# Mutational analysis of a nanobody designed against a FaeA/PapI family regulator

The target is a FaeA/PapI family transcriptional regulator from Escherichia coli.

Target sequence: MIEREIINWMILQRENNGIVLLSTRDIANATNITIYQARGHLENLLRAGVIDRTPAARGTPVLWFLI

Starting nanobody, numbered sequentially along the chain: EVQLVESGGGLVQPGGSLTLSCAASGSTFTFYIMAWYRQAPGKKRELVAGIFKDGSTIYMDSVKGRFTISRDNAKNSVYLQMNSLRAEDTAVYYCAASLRLSDDYFDVRTYWGQGTLVTVSS

Predicted starting complex, target first:
């Protein structure tokens, strides 16, 4: 349920706003869940091969994108 | 069956350049995304760059301005131009390509190449 909401919101960002890369915080805010809950869902979606992420770097958070 | 074949790896000095190539065979479909990943010894595999069917691109932060990804949809091929190479770029580089086969965004199939070694050393 919530994971499909996350995917639908990511689709809307790409299609409506041209935004490909989204932070865990952006996703948490958009779906009204905590950052910890969002990270858990994003890890599940990553494992399922539906999304992927950029590597974290100094001063740069992990960003997620639809595959 | 789909096969991805990378080429272009090798030994290069710091500051040098290489171009990696990856060609997909066994499929007539245009991939939704093609990407390069890399894995250094003792480290996790990480995304380097990706390019979508529509030409939009993503890059990991440490390669922005130095690496350029491009694709040729007619040839089902993806390229990585690597400039200003550094020792930390040393890794096996893997090509990946993903298909979406239905309206369900959970229905994704990803294919991986065998890898090509890039060594940046004096």
């Amino acid at each position: 349920m919530i994971e499909r909401e996350i995917i639908n919101w990511m689709i809307l960002q790409r299609e409506n706003n041209g935004i490909v890369l989204l932070s865990t915080r952006d996703i948490a805010n958009a779906t009204n869940i905590t950052i910890y809950q969002a990270r858990g869902h994003l890890e599940n979606l990553l494992r399922a091969g539906v999304i992927d992420r950029t590597p974290a770097a100094r001063g740069t958070p992990v960003l997620w994108f639809l595959i | 069956e789909v096969q991805l074949v990378e080429s272009g790896g090798g030994l290069v000095q710091p500051g040098g350049s290489l171009t990696l190539s990856c060609a997909a065979s066994g499929s007539t479909f245009t991939f939704y995304i093609m990407a390069w990943y890399r894995q250094a010894p003792g480290k996790k595999r990480e995304l380097v760059a990706g390019i979508f069917k529509d030409g939009s691109t993503i890059y990991m932060d440490s390669v922005k301005g130095r690496f350029t990804i491009s694709r040729d949809n007619a040839k089902n091929s993806v390229y990585l131009q690597m400039n200003s190479l550094r020792a930390e770029d040393t890794a096996v580089y893997y090509c990946a390509a993903s298909l979406r086969l239905s309206d369900d965004y959970f229905d994704v199939r990803t294919y991986w190449g065998q890898g090509t070694l890039v060594t940046v050393s004096s």

All structures and binding effects described here are computed, not measured.

## Serine 98 to arginine

The first mutant changes serine 98 to arginine, and predicted affinity falls sharply relative to the starting design, its parent. Ser98, in the binder's CDR3 loop, only grazes target Ile67. The mutant cannot be placed reliably on the target, so its contacts offer no explanation.

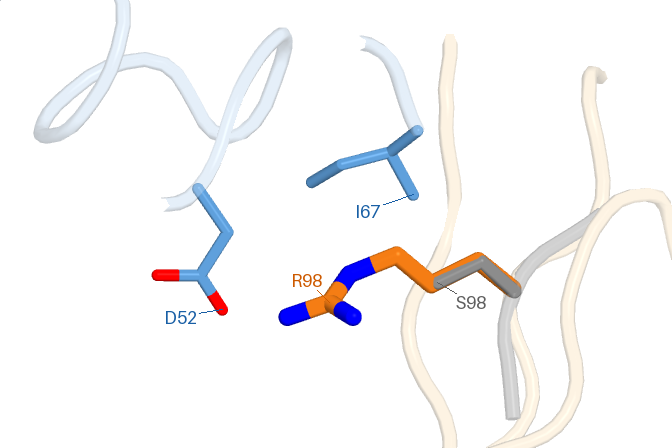
Serine 98 to arginine, with the old side chain in gray, the new one in orange, and target Asp52 and Ile67 in blue. These views use one predicted model apiece and draw its polar contacts as dashes; some don't hold up in repeat predictions, and the text doesn't count them.

## Aspartate 104 to asparagine

If aspartate 104 is changed to asparagine, binding is predicted to weaken. In the parent, this CDR3 residue forms a salt bridge with target Arg4. Asparagine is similar in size but neutral, so the missing charge is a plausible cause, although the mutant's binding mode is uncertain.

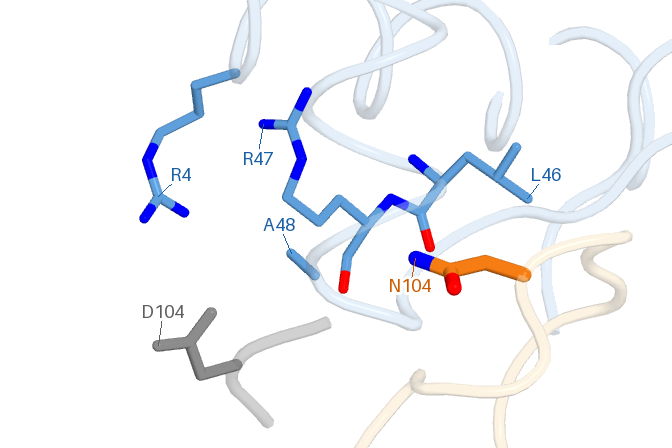
Aspartate 104 to asparagine, overlaid on the parent's pose, with target Arg4, Leu46, Arg47 and Ala48.

## Serine 98 to isoleucine

Mutating serine 98 to isoleucine is expected to render the binder far less potent than the parent. A small hydroxyl side chain at the edge of target Ile67 becomes branched and hydrophobic. No dependable complex emerges to show why this is costly.

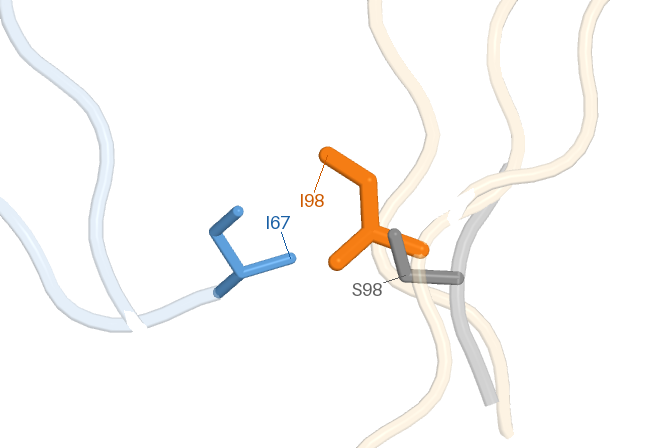
Serine 98 to isoleucine, overlaid on the parent's pose, with target Ile67.

## Isoleucine 58 to leucine, aspartate 104 to glutamate, tyrosine 105 to phenylalanine and threonine 110 to glutamine

Together, these four mutations in the binding loops strongly disfavor predicted binding. In the parent, Ile58 rests against target Val20, Leu21 and Phe65, Asp104 pairs with target Arg4, Tyr105 covers target Ile7 and Ile11, and Thr110 brushes target Ile67. Each mutation broadly preserves chemical character, which suggests that shape matters, but the mutant's pose is unresolved and no single change can be blamed.

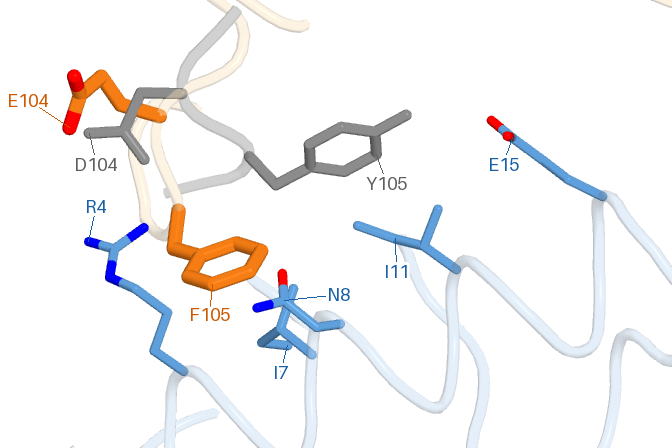
Tyrosine 105 to phenylalanine and aspartate 104 to glutamate, overlaid on the parent's pose, with target Arg4, Ile7 and Ile11.

## Valine 108 to leucine

With valine 108 changed to leucine, modelled affinity is much worse. Binder Val108 makes marginal contact with target Gly49 and Ile67. There may be little room for a longer side chain, though no trustworthy structure of the mutant confirms this.

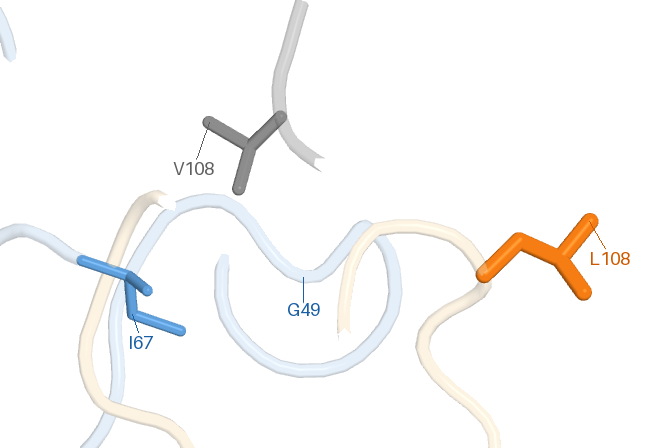
Valine 108 to leucine, overlaid on the parent's pose, with target Gly49 and Ile67.

## Tyrosine 105 to valine

If tyrosine 105 is mutated to valine, computed binding weakens greatly. The parent's ring lies across target Ile7 and Ile11, whereas the mutant has no well-defined placement. Valine could reduce that packing, or its branching near the backbone could alter the shape of CDR3.

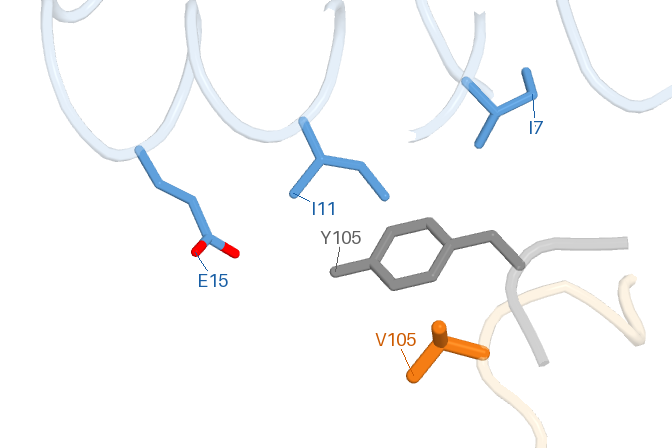
Tyrosine 105 to valine, overlaid on the parent's pose, with target Ile7, Ile11 and Glu15.

## Tyrosine 32 to glutamine, phenylalanine 52 to methionine, tyrosine 59 to arginine and serine 98 to threonine

This combination is predicted to make the binder much less potent. In the parent, Tyr32 hydrogen-bonds to target Arg14 and leans on target Ile67, while Phe52 meets target Arg14 and Val20. Binder Tyr59 and Ser98 make little or no steady contact. Replacing two interface rings with flexible chains may be responsible, but the mutations are not separated and the resulting pose is doubtful.

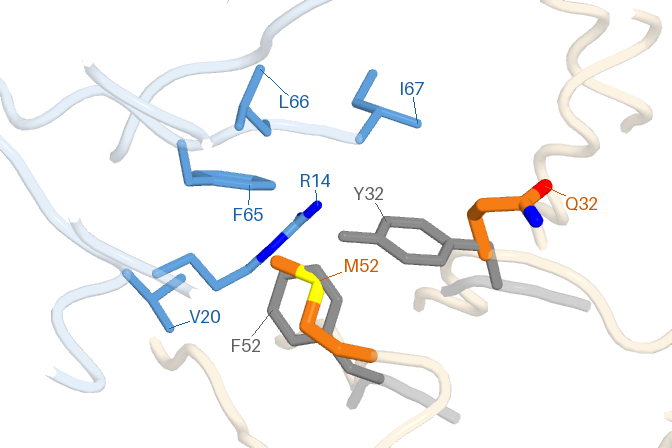
Phenylalanine 52 to methionine and tyrosine 32 to glutamine, with target Arg14, Val20, Phe65 and Ile67.

## Arginine 100 to isoleucine

Within CDR3, changing arginine 100 to isoleucine heavily disfavors modelled binding. The arginine forms a hydrogen bond to the backbone of target Ile67, which a hydrocarbon side chain cannot supply. That may account for the loss, although the mutant's own contacts cannot be assigned.

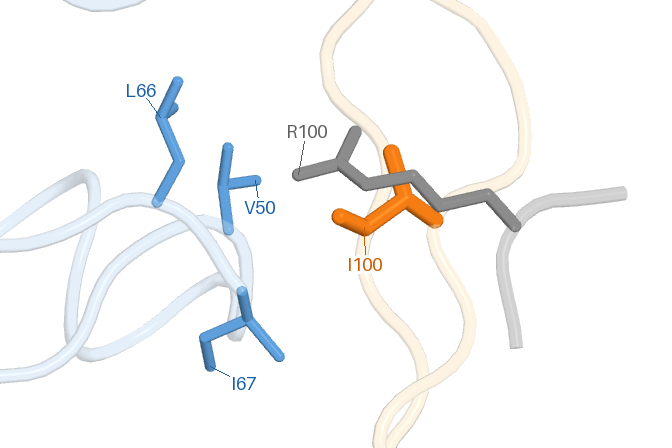
Arginine 100 to isoleucine, overlaid on the parent's pose, with target Val50, Leu66 and Ile67.

## Tyrosine 32 to histidine, serine 98 to arginine, phenylalanine 106 to leucine and arginine 109 to lysine

These four mutations enter together, and predicted affinity worsens. The parent's Phe106 nestles among target Arg4, Ile7, Leu45 and Val50, a patch that leucine may fill less completely. The bond from binder Tyr32 to target Arg14 is also at stake, whereas binder Arg109 has no stable partner. Without a reliable pose, it is unclear why the loss is milder than with serine 98 to arginine alone.

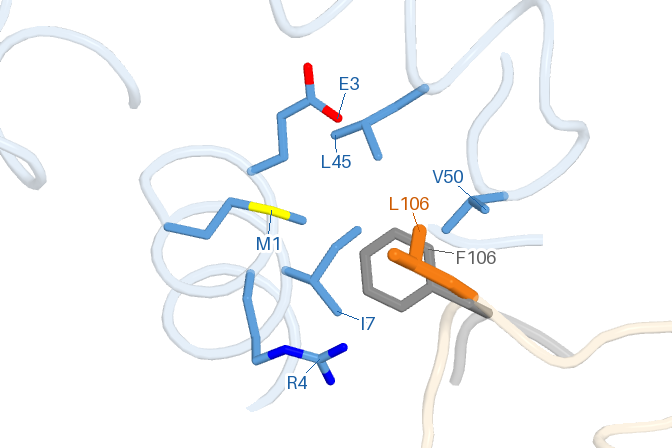
Phenylalanine 106 to leucine, with target Arg4, Ile7, Leu45 and Val50.

## Isoleucine 33 to tyrosine

If isoleucine 33 is changed to tyrosine, binding is predicted to improve greatly, and this mutant becomes the parent. Both side chains reach from CDR1 to target Phe65 and Ile67, but the broad ring probably covers this hydrophobic pair better. Binder Phe52 also gains contact with the same pair while leaving target Val20.

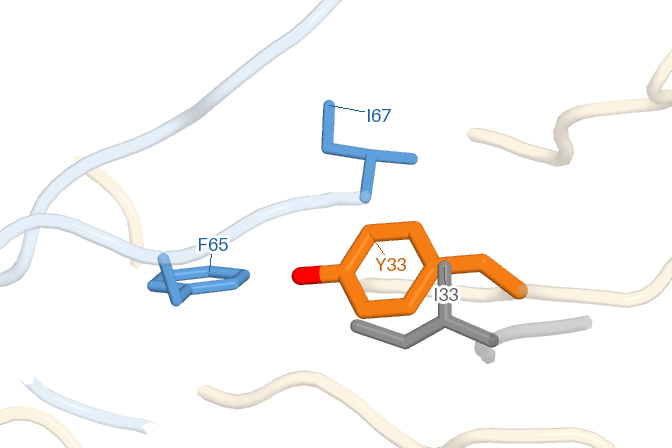
Isoleucine 33 to tyrosine, with target Phe65 and Ile67.

## Tyrosine 105 to aspartate

Mutating tyrosine 105 to aspartate is expected to leave the binder less potent than its new parent. The tyrosine now touches target Ile7, Ile11 and Leu66, of which aspartate retains only Ile11. A short, charged side chain appears poorly suited to this nonpolar surface.

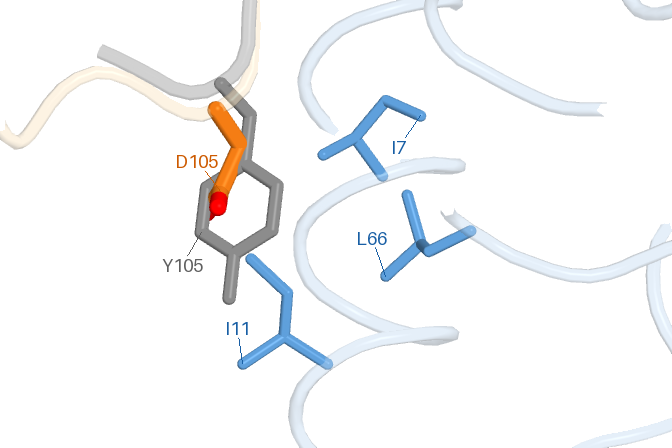
Tyrosine 105 to aspartate, with target Ile7, Ile11 and Leu66.

## Serine 98 to arginine in the Tyr33 parent

In the binding region of this parent, serine 98 to arginine favors predicted binding and is carried forward. Where serine hardly reaches target Ile67, arginine lies against target Gly49 and Ile67 and forms a salt bridge with target Asp52. Binder Tyr33 gains a hydrogen bond to that same aspartate, and binder Phe52 and Ile58 pick up target Ile19.

The same mutation is strongly unfavorable in the starting design. Because the two parents differ only at position 33, its predicted benefit depends on Tyr33, which perhaps settles the interface so that the opposite charges can meet.

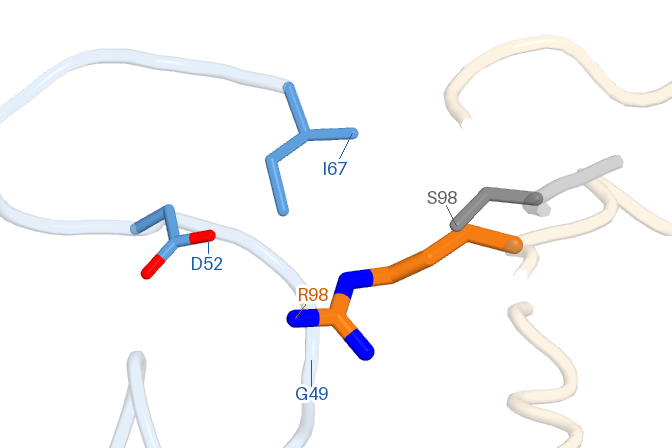
Serine 98 to arginine, with target Gly49, Asp52 and Ile67.

## Arginine 98 to asparagine

The next mutant changes arginine 98 to asparagine, and computed affinity declines. Asparagine keeps contact with target Ile67 but loses target Gly49 and the salt bridge to target Asp52, presumably because it is short and uncharged. The hydrogen bond from binder Tyr33 disappears too, as does the packing of binder Phe52 and Ile58 against target Ile19.

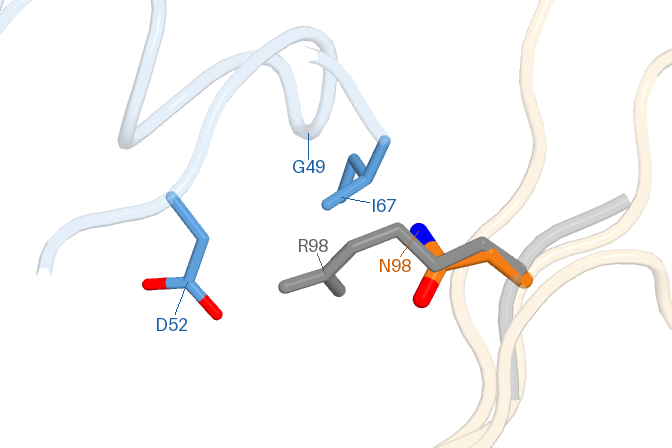
Arginine 98 to asparagine, with target Gly49, Asp52 and Ile67.

## Phenylalanine 52 to glutamine, isoleucine 58 to tryptophan, aspartate 104 to tryptophan and valine 108 to methionine

If these four mutations are introduced, binding is expected to weaken severely. The parent's Phe52 and Ile58 share target Ile19 and Phe65, its Asp104 pairs with target Arg4, and its Val108 sits against target Gly49. The mutant removes that charge pair, makes one hydrophobic position polar and enlarges three side chains. Any of these could contribute, and no credible pose distinguishes among them.

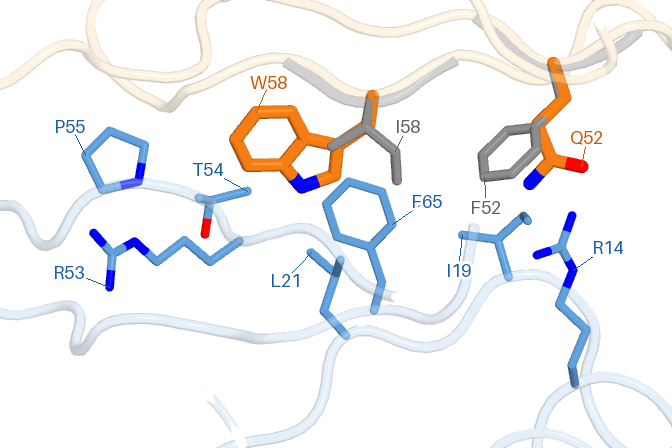
Phenylalanine 52 to glutamine and isoleucine 58 to tryptophan, overlaid on the parent's pose, with target Arg14, Ile19, Leu21 and Phe65.

## Phenylalanine 52 to tryptophan, serine 56 to leucine, aspartate 104 to glutamate and phenylalanine 106 to glutamate

This set is predicted to render the binder far less potent. Binder Phe106 contacts target Glu3, Arg4, Ile7, Leu45 and Val50, but glutamate there merely skims Val50. Binder Trp52 keeps target Phe65 while trading target Arg14, Ile19 and Ile67 for Val20, which the new Leu56 also touches. Binder Glu104 still pairs with target Arg4. Lost packing at position 106 is a plausible contributor, though its effect is not isolated.

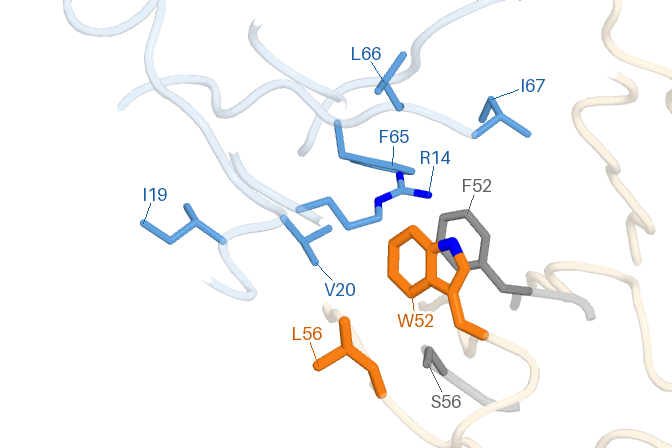
Phenylalanine 52 to tryptophan and serine 56 to leucine, with target Arg14, Ile19, Val20 and Phe65.

## Tyrosine 32 to asparagine, tyrosine 33 to phenylalanine, phenylalanine 52 to leucine and arginine 98 to histidine

Spread across all three binding loops, these mutations strongly disfavor computed binding. Binder Phe33 still covers target Phe65 and Ile67 but lacks the hydroxyl that bonds to target Asp52, and binder His98 forms no salt bridge. Binder Asn32 loses the bond to target Arg14, while binder Leu52 retains only target Ile67. The penalty probably reflects several of these losses together.

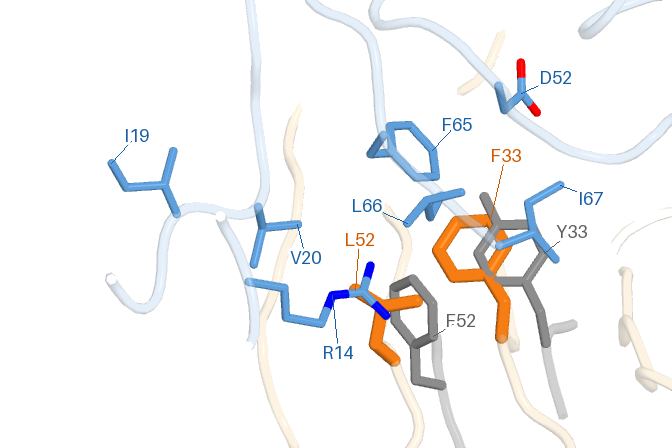
Phenylalanine 52 to leucine and tyrosine 33 to phenylalanine, with target Arg14, Ile19, Asp52, Phe65 and Ile67.

## Aspartate 104 to glutamate

With aspartate 104 changed to glutamate alone, predicted affinity drops steeply. The salt bridge to target Arg4 survives, yet binder Phe106 loses target Glu3, and binder Phe52 and Ile58 lose target Ile19. The extra methylene may shift the binder to preserve the charge pair, although these modest changes do not fully explain so large an effect.

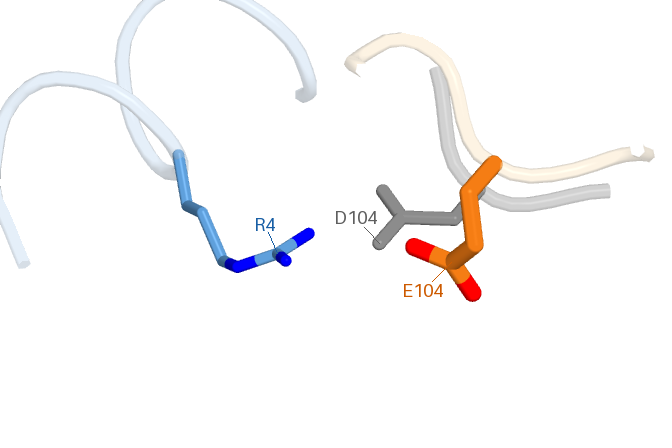
Aspartate 104 to glutamate, with target Arg4.

## Arginine 98 to lysine

If arginine 98 is mutated to lysine, modelled binding weakens. Lysine touches target Ile67 and hydrogen-bonds to the backbone of target Gly49, but does not pair with target Asp52. Binder Tyr33 also loses its bond to that aspartate, and both it and binder Phe52 release target Phe65. Positive charge alone seems insufficient without arginine's reach and flat guanidinium group.

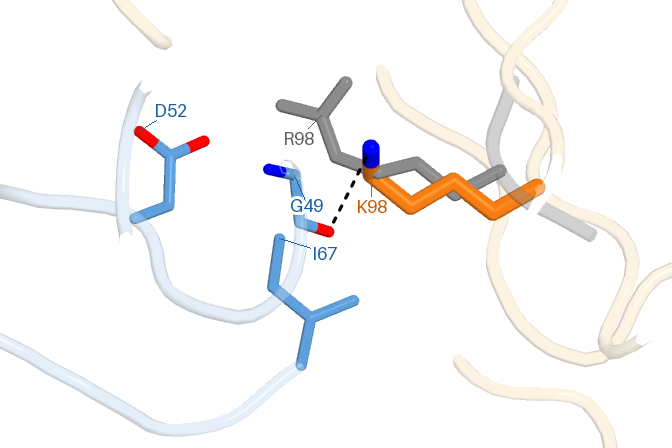
Arginine 98 to lysine, with target Gly49, Asp52 and Ile67.

## Tyrosine 32 to tryptophan, phenylalanine 52 to isoleucine, aspartate 103 to serine and tyrosine 105 to proline

These mutations are expected to make the binder more potent than the parent, and all four are kept. Binder Trp32 stays against target Ile67 and hydrogen-bonds to its backbone instead of to target Arg14. Binder Ile52 holds target Ile19 and Ile67 but gives up Arg14 and Phe65, binder Pro105 keeps only target Ile7, and position 103 has no steady contact before or after.

Elsewhere, binder Tyr33, Ser56 and Ile58 gain packing against target Asp52, Ile19 and Thr54, respectively. Closer seating, or a CDR3 stiffened by proline, might outweigh the lost contacts, but no one mutation can be credited.

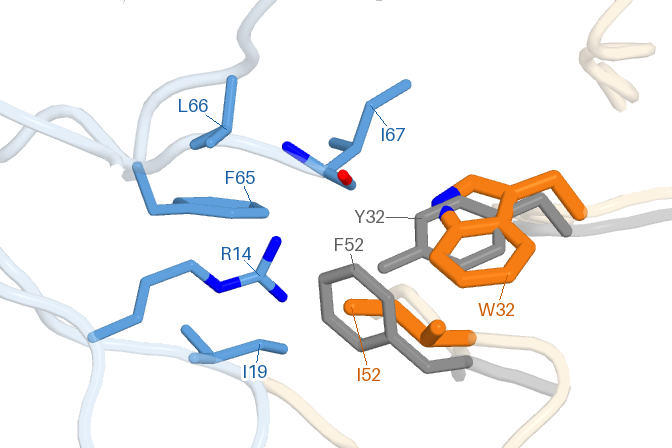
Phenylalanine 52 to isoleucine and tyrosine 32 to tryptophan, with target Arg14, Ile19, Phe65 and Ile67.

## The resulting design and the target's preferences

This last mutant ranks highest in the series, with predicted binding far better than that of the starting design and a confidently modelled interface. It differs from the start by Trp32, Tyr33, Ile52, Arg98, Ser103 and Pro105.

Final sequence: EVQLVESGGGLVQPGGSLTLSCAASGSTFTFWYMAWYRQAPGKKRELVAGIIKDGSTIYMDSVKGRFTISRDNAKNSVYLQMNSLRAEDTAVYYCAARLRLSSDPFDVRTYWGQGTLVTVSS

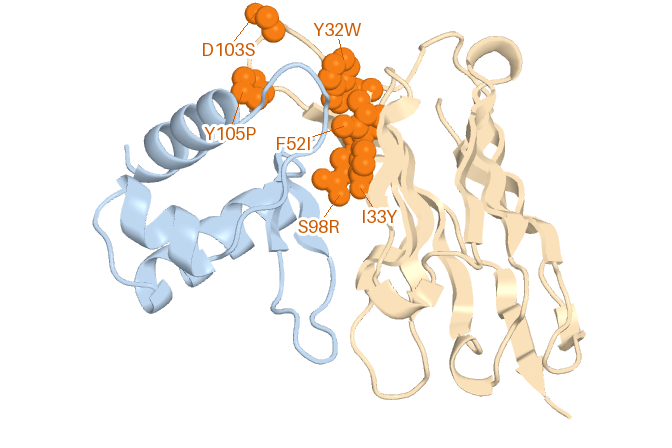
The whole final complex, with the target in pale blue, the binder in pale orange and the side chains that differ from the start as orange spheres.

The predictions favor a binder that covers target Phe65 and Ile67 while supplying polar partners to target Asp52. Tyrosine at binder position 33 does both, and in its presence arginine at 98 adds a salt bridge that neither lysine nor asparagine reproduces. Framework Tyr37 bonds to the same aspartate. Around this center, the best design places an aromatic residue at 32 against target Ile67 and hydrophobic residues at 52 and 58 against target Ile19.

In CDR3, the predictions favor aspartate specifically at 104, opposite target Arg4. They also support keeping phenylalanine at 106 against target Ile7, Leu45 and Val50, although that position is varied only in combination. Position 105 accepts tyrosine or, with its accompanying mutations, proline. The changes to avoid for predicted affinity are neutralizing or lengthening Asp104, placing valine or aspartate at 105, introducing isoleucine at 98 or 100, enlarging Val108, and adding Arg98 while position 33 is still isoleucine.